An antibody that settles on this site of a phage protein has a mixed surface to satisfy. Acidic side chains lie along a set of strands, a lysine sits in a loop, and aromatic rings are interspersed with asparagines. Charges need partners, rings need cover, and any polar group that loses its water needs a new hydrogen bond.

The target sequence: MALTKINVEIFVEMYDCECCGAYDTVSVTDDKGNDWYYDGHFGGTNCPFPIKTYSIRETKKNARKWYRENGFDAKISVSDKRM

The starting antibody Fv: VH: DVQLQESGPSLVKPSQTLSLTCSVTGDSIRRASWSWIRKFPGNRLEYMGYVNYREETGYNPSLKSRISITRDTSKNQYYLDLNSVTTEDTATYYCANGNLDYWGQGTLVTVSA VL: DIVLTQSPATLSVTPGNSVSLSCRASQSVYSILHWYQQKSHESPRLLIKYATQSFSGIPSRFSGSGSGTDFTLSINSVETEDFGMYFCQQSYENPQTFGGGTKLEIK

In silico complex, binder last:
Amino acid sequence: MALTKINVEIFVEMYDCECCGAYDTVSVTDDKGNDWYYDGHFGGTNCPFPIKTYSIRETKKNARKWYRENGFDAKISVSDKRM
Amino acid sequence: DVQLQESGPSLVKPSQTLSLTCSVTGDSIRRASWSWIRKFPGNRLEYMGYVNYREETGYNPSLKSRISITRDTSKNQYYLDLNSVTTEDTATYYCANGNLDYWGQGTLVTVSA
Amino acid sequence: DIVLTQSPATLSVTPGNSVSLSCRASQSVYSILHWYQQKSHESPRLLIKYATQSFSGIPSRFSGSGSGTDFTLSINSVETEDFGMYFCQQSYENPQTFGGGTKLEIK
């Protein structure tokens, strides 16, 4: 059975908070209007799959698994601005 | 915490454009998607559409030629324009984030001659 | 468009009893089905996302189940603050759609 194609974008950034120091954020968006994020300092996310700021490879794996379980073949691109 | 607040006219005449603003506080709208939803008399909810961080939009096909959702990240606001309204567009309009986790208070817009 | 049919339209319950609300989709939405509560003069409040995942701050007496086309919201030991409207919503395909709602009222 063919899965529906979906484009997914993962943004990774580092914020330098004056009072809190530097921390990573990850946001995930797709072309269906989903938008989730993880704030590495405050934690928490409304994302249905685990986000690992220390492993983009693992985050991509978790995303593909969730999308596949829900009928999608995810094409994932990553913009990692920490480098 | 993120807070959303709708603003705009409460009364619009038929054939005019309904224009609403959503002001977002507590987070930047720059990297997120933002939605409009409306609730008609009789408790029927309709998803209208969204705008994402690339300013791409996804609209309900029932509204496609009449709707425009735009944003202004410098003001941390996003907007709804609905052209050529009729009395059937009378509803409470809500702004919300892209996944509908957080909603504004809603604003009643009446379309009447 | 994916039609979400909620039943019953109205559900009368004595506080302390448990209830289940049904949402049926006209085609599979997999797990991409969400539940909202709306009380009079308030905005909708997300309860359950992705069929089974409790949203932050939602009391544990609310739970969701189902996948594909048949979904249930369960409320264990209904409290007086739980009365109001309940809507299901799918975000699997455009346009996103809502069910017609179930009114939960005191018996």

Nothing here is measured in a lab: every structure and outcome is a computed prediction. Residues are numbered sequentially along each chain, not by an antibody scheme. Each variant is built on the baseline, the best design so far, and compared with it.

Q: The first variant puts lysine in place of heavy-chain Tyr53, which hydrogen-bonds to target Glu9 and rests against Phe11 and Thr29. It also puts threonine in place of light-chain Tyr30, which covers target Asn70 and Gly71. Claim: it binds better than the baseline. Agree or disagree?

A: Disagree; predicted binding is far worse, and no reliable pose emerges. Lysine could pair with glutamate, but losing two broad rings probably costs too much packing.

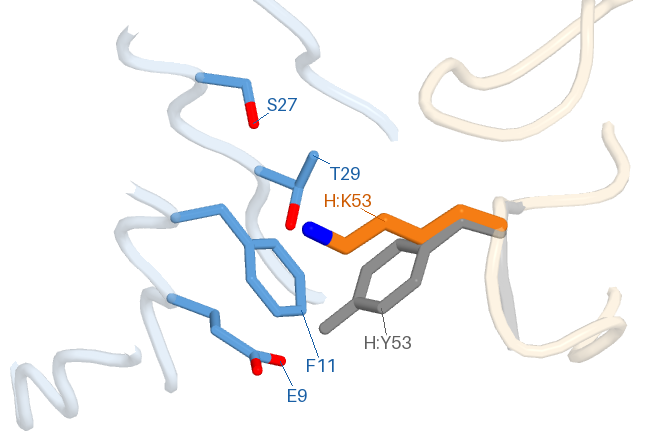
Lysine (orange) in place of heavy-chain Tyr53 (gray), laid onto the baseline's pose near target Glu9, Phe11 and Thr29 (blue). Here and below, any dashes link polar atoms that lie close in one sampled model; only those that persist from model to model count as bonds in the text.

Q: Light-chain Gln53 touches target Pro48, and light-chain Tyr92 touches target Phe72. Do glutamate and phenylalanine in their respective places weaken or strengthen binding?

A: They weaken it, in the prediction, and the pose is uncertain. Added negative charge may be unwelcome on an acidic target, though the two effects can't be separated.

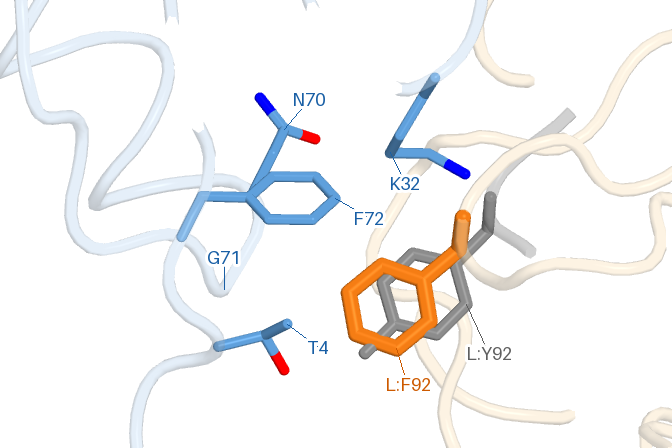
Phenylalanine in place of light-chain Tyr92, near target Lys32 and Phe72.

Q: Heavy-chain Arg31 forms a salt bridge with target Glu13, and the backbone of heavy-chain Ser33 bonds to target Asp35. With tryptophan in place of Arg31 and asparagine in place of Ser33, does the antibody bind more tightly?

A: No, it is predicted to bind far less tightly, with no trustworthy pose. Tryptophan cannot form the salt bridge, and asparagine may crowd a close backbone approach.

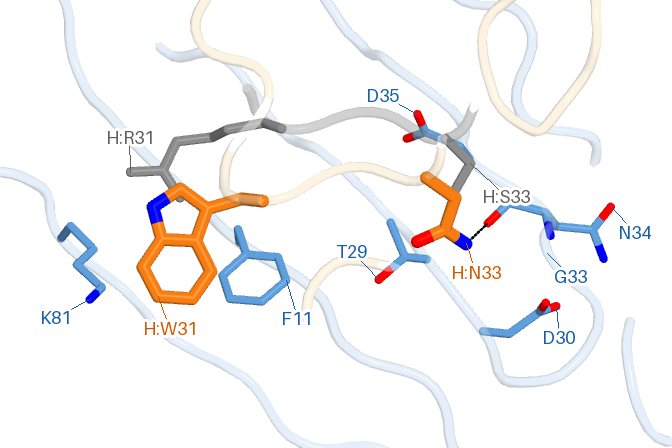
Tryptophan and asparagine in place of heavy-chain Arg31 and Ser33, near target Phe11 and Asp35.

Q: Next comes glycine in place of that same heavy-chain Ser33, with arginine in place of light-chain Tyr50, which hydrogen-bonds to target Trp36 and lies against it, Pro48 and Trp66. Claim: this binds better. Agree or disagree?

A: Disagree; it is expected to bind worse. No pose is convincing, but a flexible, charged side chain seems a poor substitute for tyrosine among three rings.

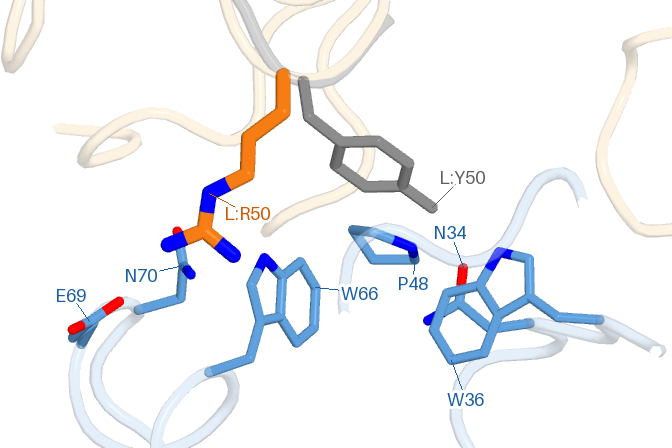
Arginine in place of light-chain Tyr50, laid onto the baseline's pose near target Trp36, Pro48 and Trp66.

Q: Light-chain Tyr30 covers target Asn70 and Gly71, while light-chain Lys49, in the framework, touches target Asn46 and bonds to its backbone. Do methionine in place of Tyr30 and leucine in place of Lys49 weaken or strengthen binding?

A: Predicted binding weakens sharply, and the pose is unresolved. Methionine lacks a flat face and leucine's side chain cannot hydrogen-bond; either could matter.

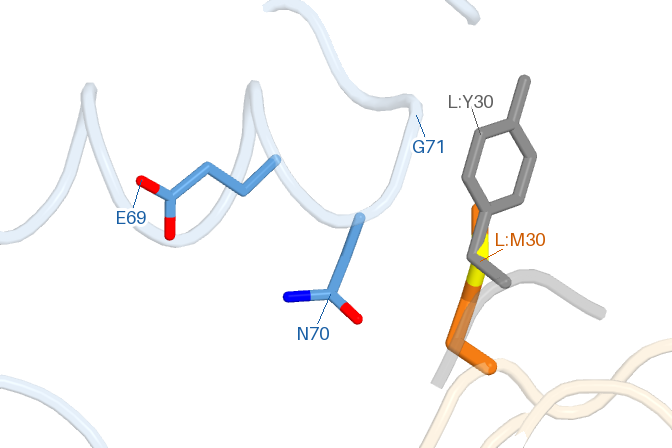
Methionine in place of light-chain Tyr30, near target Glu69, Asn70 and Gly71.

Q: Take alanine in place of heavy-chain Tyr53, the partner of target Glu9, Phe11 and Thr29, and proline in place of light-chain Ile32, which touches target Asn70. Does this variant bind more tightly?

A: No, less tightly, by computation, and without a dependable pose. Alanine gives up both ring and hydroxyl, and proline may distort its loop.

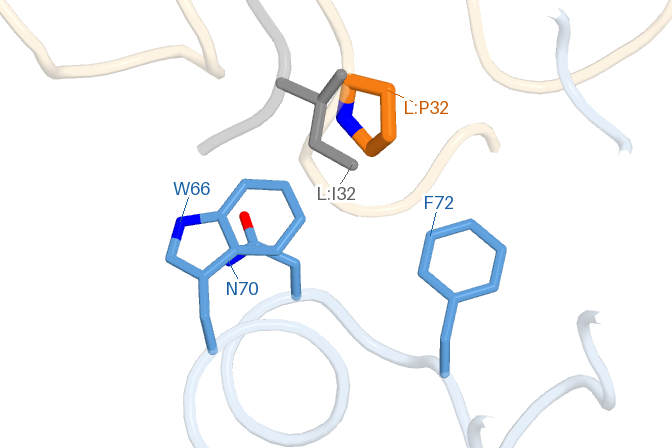
Proline in place of light-chain Ile32, near target Trp66, Asn70 and Phe72.

Q: Heavy-chain Asn99 lies along target Asn34, Asp35 and Trp36, bonding to the backbone of Asp35. Claim: phenylalanine in its place, with threonine in place of light-chain Tyr92 beside target Phe72, improves binding. Agree or disagree?

A: Disagree; the prediction is much worse, with no settled pose. Phenylalanine probably leaves the target backbone without a polar partner, and threonine may cover Phe72 poorly.

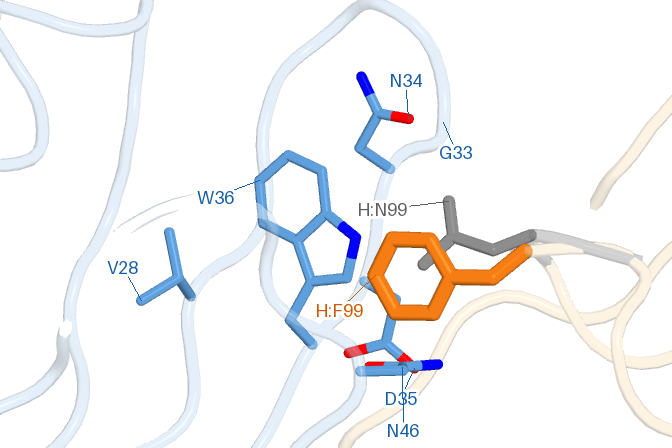
Phenylalanine in place of heavy-chain Asn99, laid onto the baseline's pose near target Asn34, Asp35 and Trp36.

Q: Light-chain Ile32 touches target Asn70, and light-chain Tyr92 touches target Phe72. Do leucine and phenylalanine in their respective places weaken or strengthen binding?

A: They strengthen predicted binding, and this becomes the baseline. Leu32 reaches target Trp66 and Phe72 as well as Asn70, while Phe92 stays against Phe72. Heavy-chain Ser33 and light-chain Ser31 each lose a hydrogen bond, and light-chain Lys49 loses its packing on target Asn46.

Since Phe92 also appears in a weaker variant, leucine is the likelier contributor. It branches farther from the backbone than isoleucine, which may suit this aromatic patch.

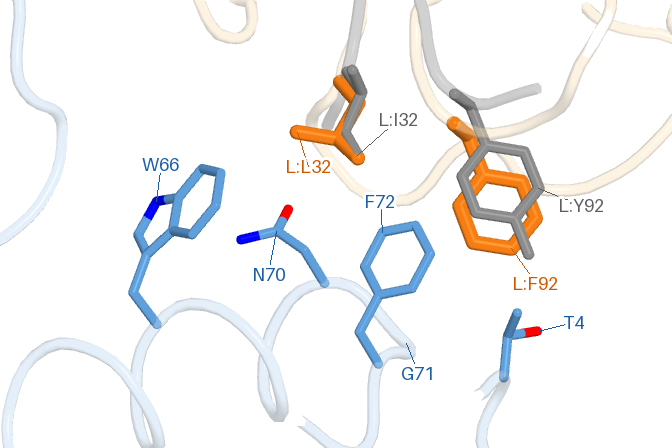
Leucine and phenylalanine in place of light-chain Ile32 and Tyr92, near target Trp66, Asn70 and Phe72.

Q: Now phenylalanine goes in place of light-chain Leu32, among target Trp66, Asn70 and Phe72, and threonine in place of light-chain Phe92, beside Phe72. Is binding tighter?

A: No, it is modelled as far looser, and the pose is doubtful. A ring may be too bulky at position 32, or threonine too polar at 92.

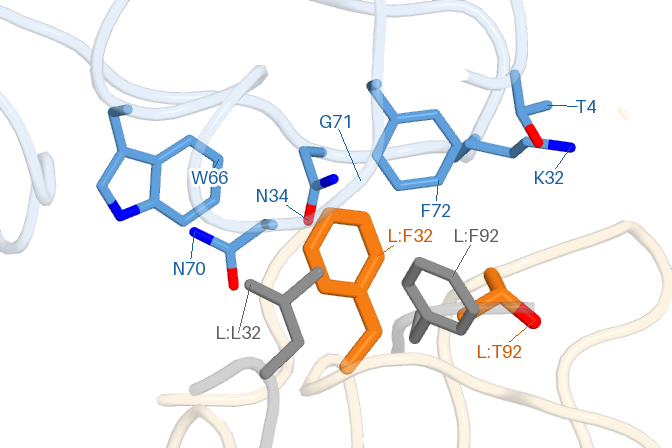
Phenylalanine and threonine in place of light-chain Leu32 and Phe92, near target Trp66, Asn70 and Phe72.

Q: Heavy-chain Ile29 has no steady target contact, and heavy-chain Arg54 forms a salt bridge with target Glu9. Claim: serine in place of Ile29 and lysine in place of Arg54 make a better binder. Agree or disagree?

A: Agree; predicted binding is far better, and both replacements carry forward. Lys54 keeps the salt bridge, Ser29 touches target Tyr37, and the backbone of light-chain Phe92 bonds to target Lys32. Heavy-chain Tyr53 leaves target Thr29, and light-chain Leu32 leaves target Phe72. These shifts hardly explain so large a gain; perhaps the smaller serine lets its loop settle differently.

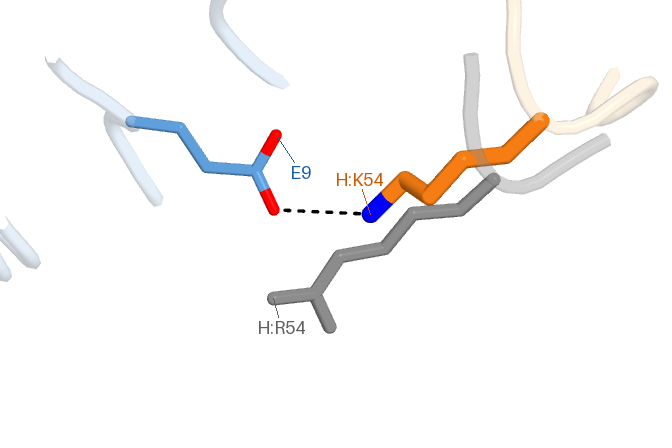
Lysine in place of heavy-chain Arg54, beside target Glu9.

Q: Heavy-chain Gly98 only grazes target Gly33 and Asp35, and the backbone of light-chain Ser31 bonds to target Asn70. Do tyrosine in place of Gly98 and histidine in place of Ser31 weaken or strengthen binding?

A: They weaken the computed binding. Yet Tyr98 lies along target Lys32, Gly33 and Asn34 and bonds to the Lys32 backbone, His31 adds a bond to Asn70, and light-chain Lys49 bonds to the backbone of target Asn46. The contacts don't account for the loss, though replacing glycine may strain the loop.

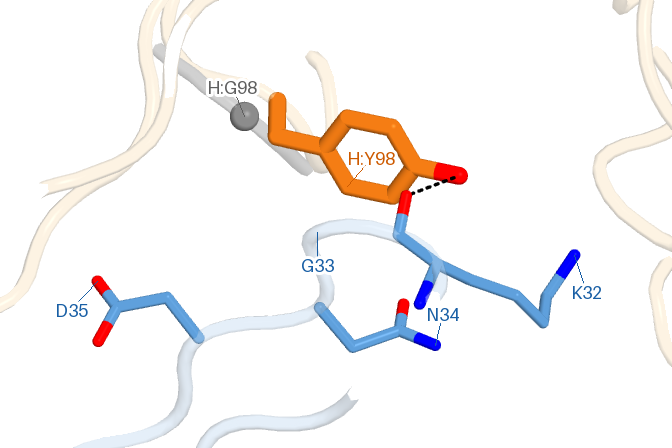
Tyrosine in place of heavy-chain Gly98, near target Lys32, Gly33 and Asn34.

Q: On this baseline, heavy-chain Tyr53 bonds to target Glu9 and touches Phe11, and light-chain Tyr30 still covers target Asn70 and Gly71. Do lysine in place of Tyr53 and leucine in place of Tyr30 give tighter binding?

A: No, much looser binding is predicted, with no credible pose. Every variant lacking either tyrosine has lost ground, which suggests the rings matter, although neither is replaced alone.

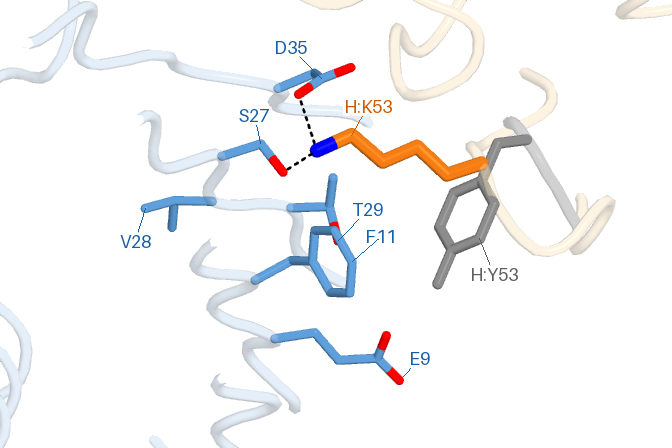
Lysine in place of heavy-chain Tyr53, near target Glu9 and Phe11.

Q: Heavy-chain Arg31 now pairs with target Glu13 and touches Phe11 and Ser27, while heavy-chain Asn99 bonds to the backbone of target Asp35. Claim: tyrosine in place of Arg31 and glutamine in place of Asn99 bind better. Agree or disagree?

A: Disagree; the modelled binding is worse. Gln99 keeps the bond and touches target Asn34 and Trp36, and heavy-chain Arg30 and Ala32 gain contacts. Tyr31, however, touches only target Thr45, so the lost salt bridge and packing are the likely cost.

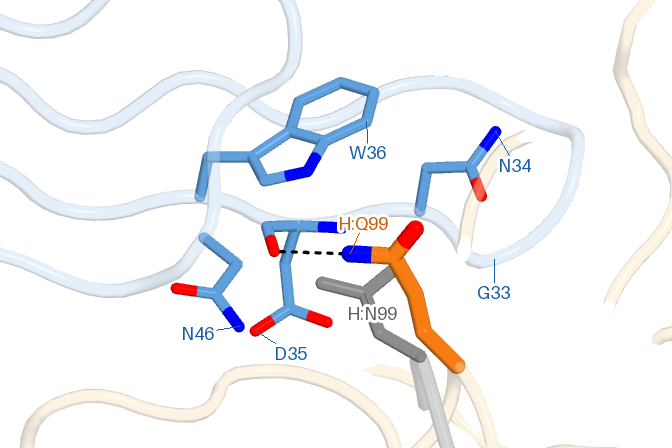
Glutamine in place of heavy-chain Asn99, near target Asn34, Asp35 and Trp36.

Q: Heavy-chain Gly58 makes no lasting target contact, and light-chain Glu93 just brushes target Lys32. Do tyrosine in place of Gly58 and glycine in place of Glu93 weaken or strengthen binding?

A: They strengthen it in the prediction, giving a new baseline. Neither position gains a contact, but light-chain Asn94 now hydrogen-bonds to target Lys32. Glycine may free the loop to present its neighbour, though an indirect effect of Tyr58 is also possible.

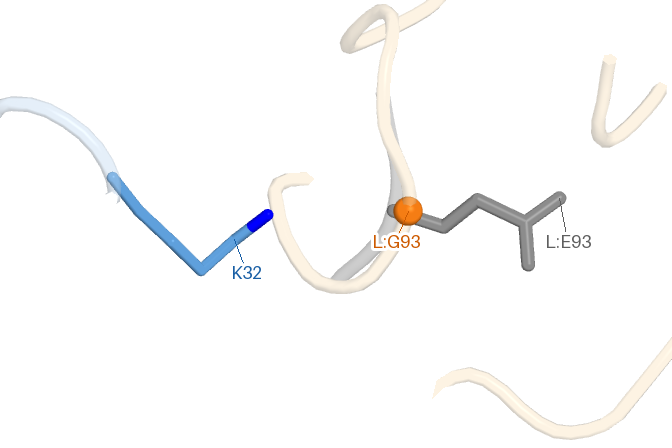
Glycine in place of light-chain Glu93, near target Lys32.

Q: Heavy-chain Arg30 forms a salt bridge with target Glu13 in this baseline, and light-chain Asn94 bonds to target Lys32. With proline in place of Arg30 and aspartate in place of Asn94, is binding tighter?

A: No, it is expected to be about as tight, so the baseline stands. Pro30 and heavy-chain Ser29 touch target Tyr37, and Asp94 forms a salt bridge with Lys32. The changes may offset each other, or each may matter little.

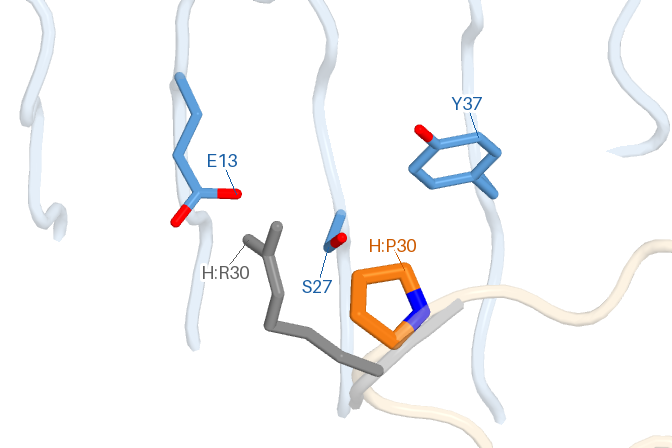
Proline in place of heavy-chain Arg30, near target Glu13 and Tyr37.

Q: Proline again goes in place of heavy-chain Arg30, the partner of target Glu13, now with asparagine in place of light-chain Gln96, which skims target Lys32. Claim: this binds better. Agree or disagree?

A: Disagree; the prediction is about equal. Pro30 touches target Tyr37, and Asn96 has no stable contact. With no new salt bridge to compensate, the one from Arg30 looks dispensable.

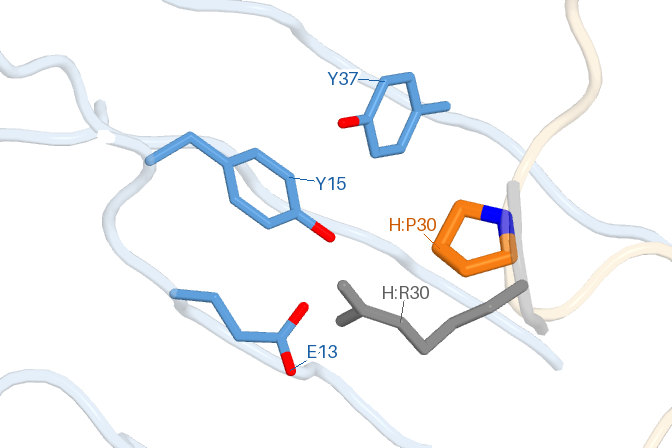
Proline in place of heavy-chain Arg30, near target Glu13, Tyr15 and Tyr37.

Q: Does leucine in place of heavy-chain Arg30, opposite target Glu13, weaken or strengthen binding when joined by valine in place of light-chain Ser91, which hardly reaches target Lys32?

A: Neither; predicted binding holds steady. Leu30 has no steady contact, and Val91 remains marginal. Heavy-chain Arg31 may be partner enough for Glu13.

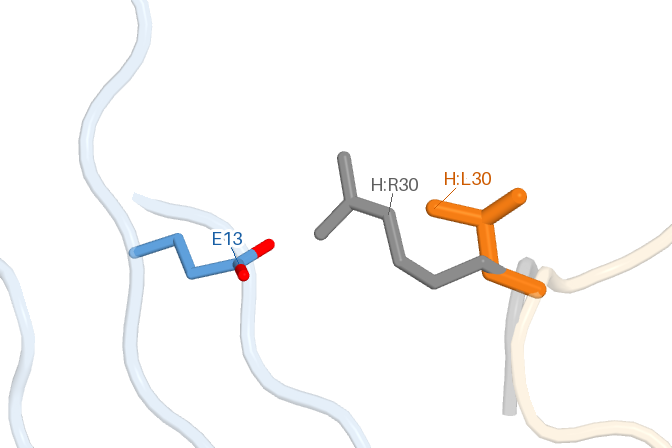
Leucine in place of heavy-chain Arg30, near target Glu13.

Q: Heavy-chain Ser33 touches target Gly33, and its backbone bonds to Asp35. Light-chain Phe92 touches target Phe72, and its backbone bonds to Lys32. Do alanine in place of Ser33 and proline in place of Phe92 tighten binding?

A: No, it is computed to be about as tight. Ala33 and Pro92 keep the packing but lose the backbone bonds. Heavy-chain Ser29 now bonds to target Asp35 and light-chain Gly93 to target Lys32, which plausibly compensates.

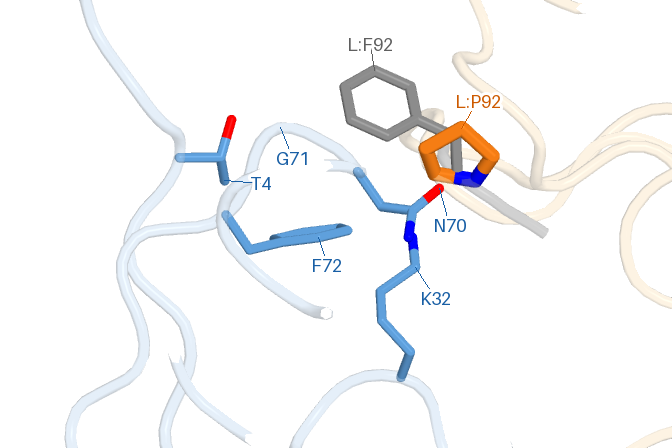
Proline in place of light-chain Phe92, near target Lys32 and Phe72.

The best design overall carries heavy-chain Ser29, Lys54 and Tyr58 with light-chain Leu32, Phe92 and Gly93. It has a confidently modelled interface and is predicted to bind far better than the start.

Its sequence: VH: DVQLQESGPSLVKPSQTLSLTCSVTGDSSRRASWSWIRKFPGNRLEYMGYVNYKEETYYNPSLKSRISITRDTSKNQYYLDLNSVTTEDTATYYCANGNLDYWGQGTLVTVSA VL: DIVLTQSPATLSVTPGNSVSLSCRASQSVYSLLHWYQQKSHESPRLLIKYATQSFSGIPSRFSGSGSGTDFTLSINSVETEDFGMYFCQQSFGNPQTFGGGTKLEIK

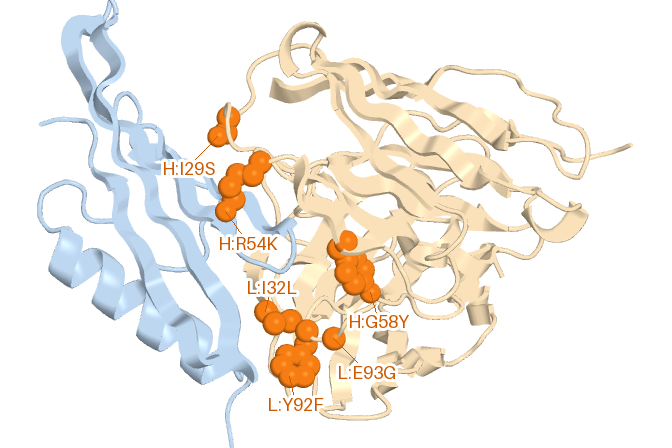
The final complex, with the target pale blue, the antibody pale orange and the side chains that differ from the start as orange spheres.

So what does this target want? The replacements come in pairs, so the lessons for single positions are inferences. On the acidic strands, the predictions favor positive charge at heavy-chain 31 for target Glu13 and at heavy-chain 54 for target Glu9, with heavy-chain Tyr53 bonding to Glu9 and covering Phe11. They favor small residues at heavy-chain 29, 33 and 98, and a polar amide at heavy-chain 99 for target Asp35. Heavy-chain 30 is tolerant. Heavy-chain Tyr50 and Asp101 bond to target Asp31 and Asn46, but go untested.

Around the target's helix, the predictions favor light-chain Tyr30 over Asn70 and Gly71, light-chain Tyr50 against Trp36, Pro48 and Trp66, and leucine at light-chain 32. Target Phe72 accepts nonpolar cover from phenylalanine or proline at light-chain 92, while target Lys32 takes polar partners from the same loop, with glycine at 93.

They disfavor removing the tyrosines at heavy-chain 53 or light-chain 30 and 50, putting rings at heavy-chain 31, 98 or 99 or light-chain 32, and using threonine at light-chain 92. Extra contacts alone do not ensure better predicted binding.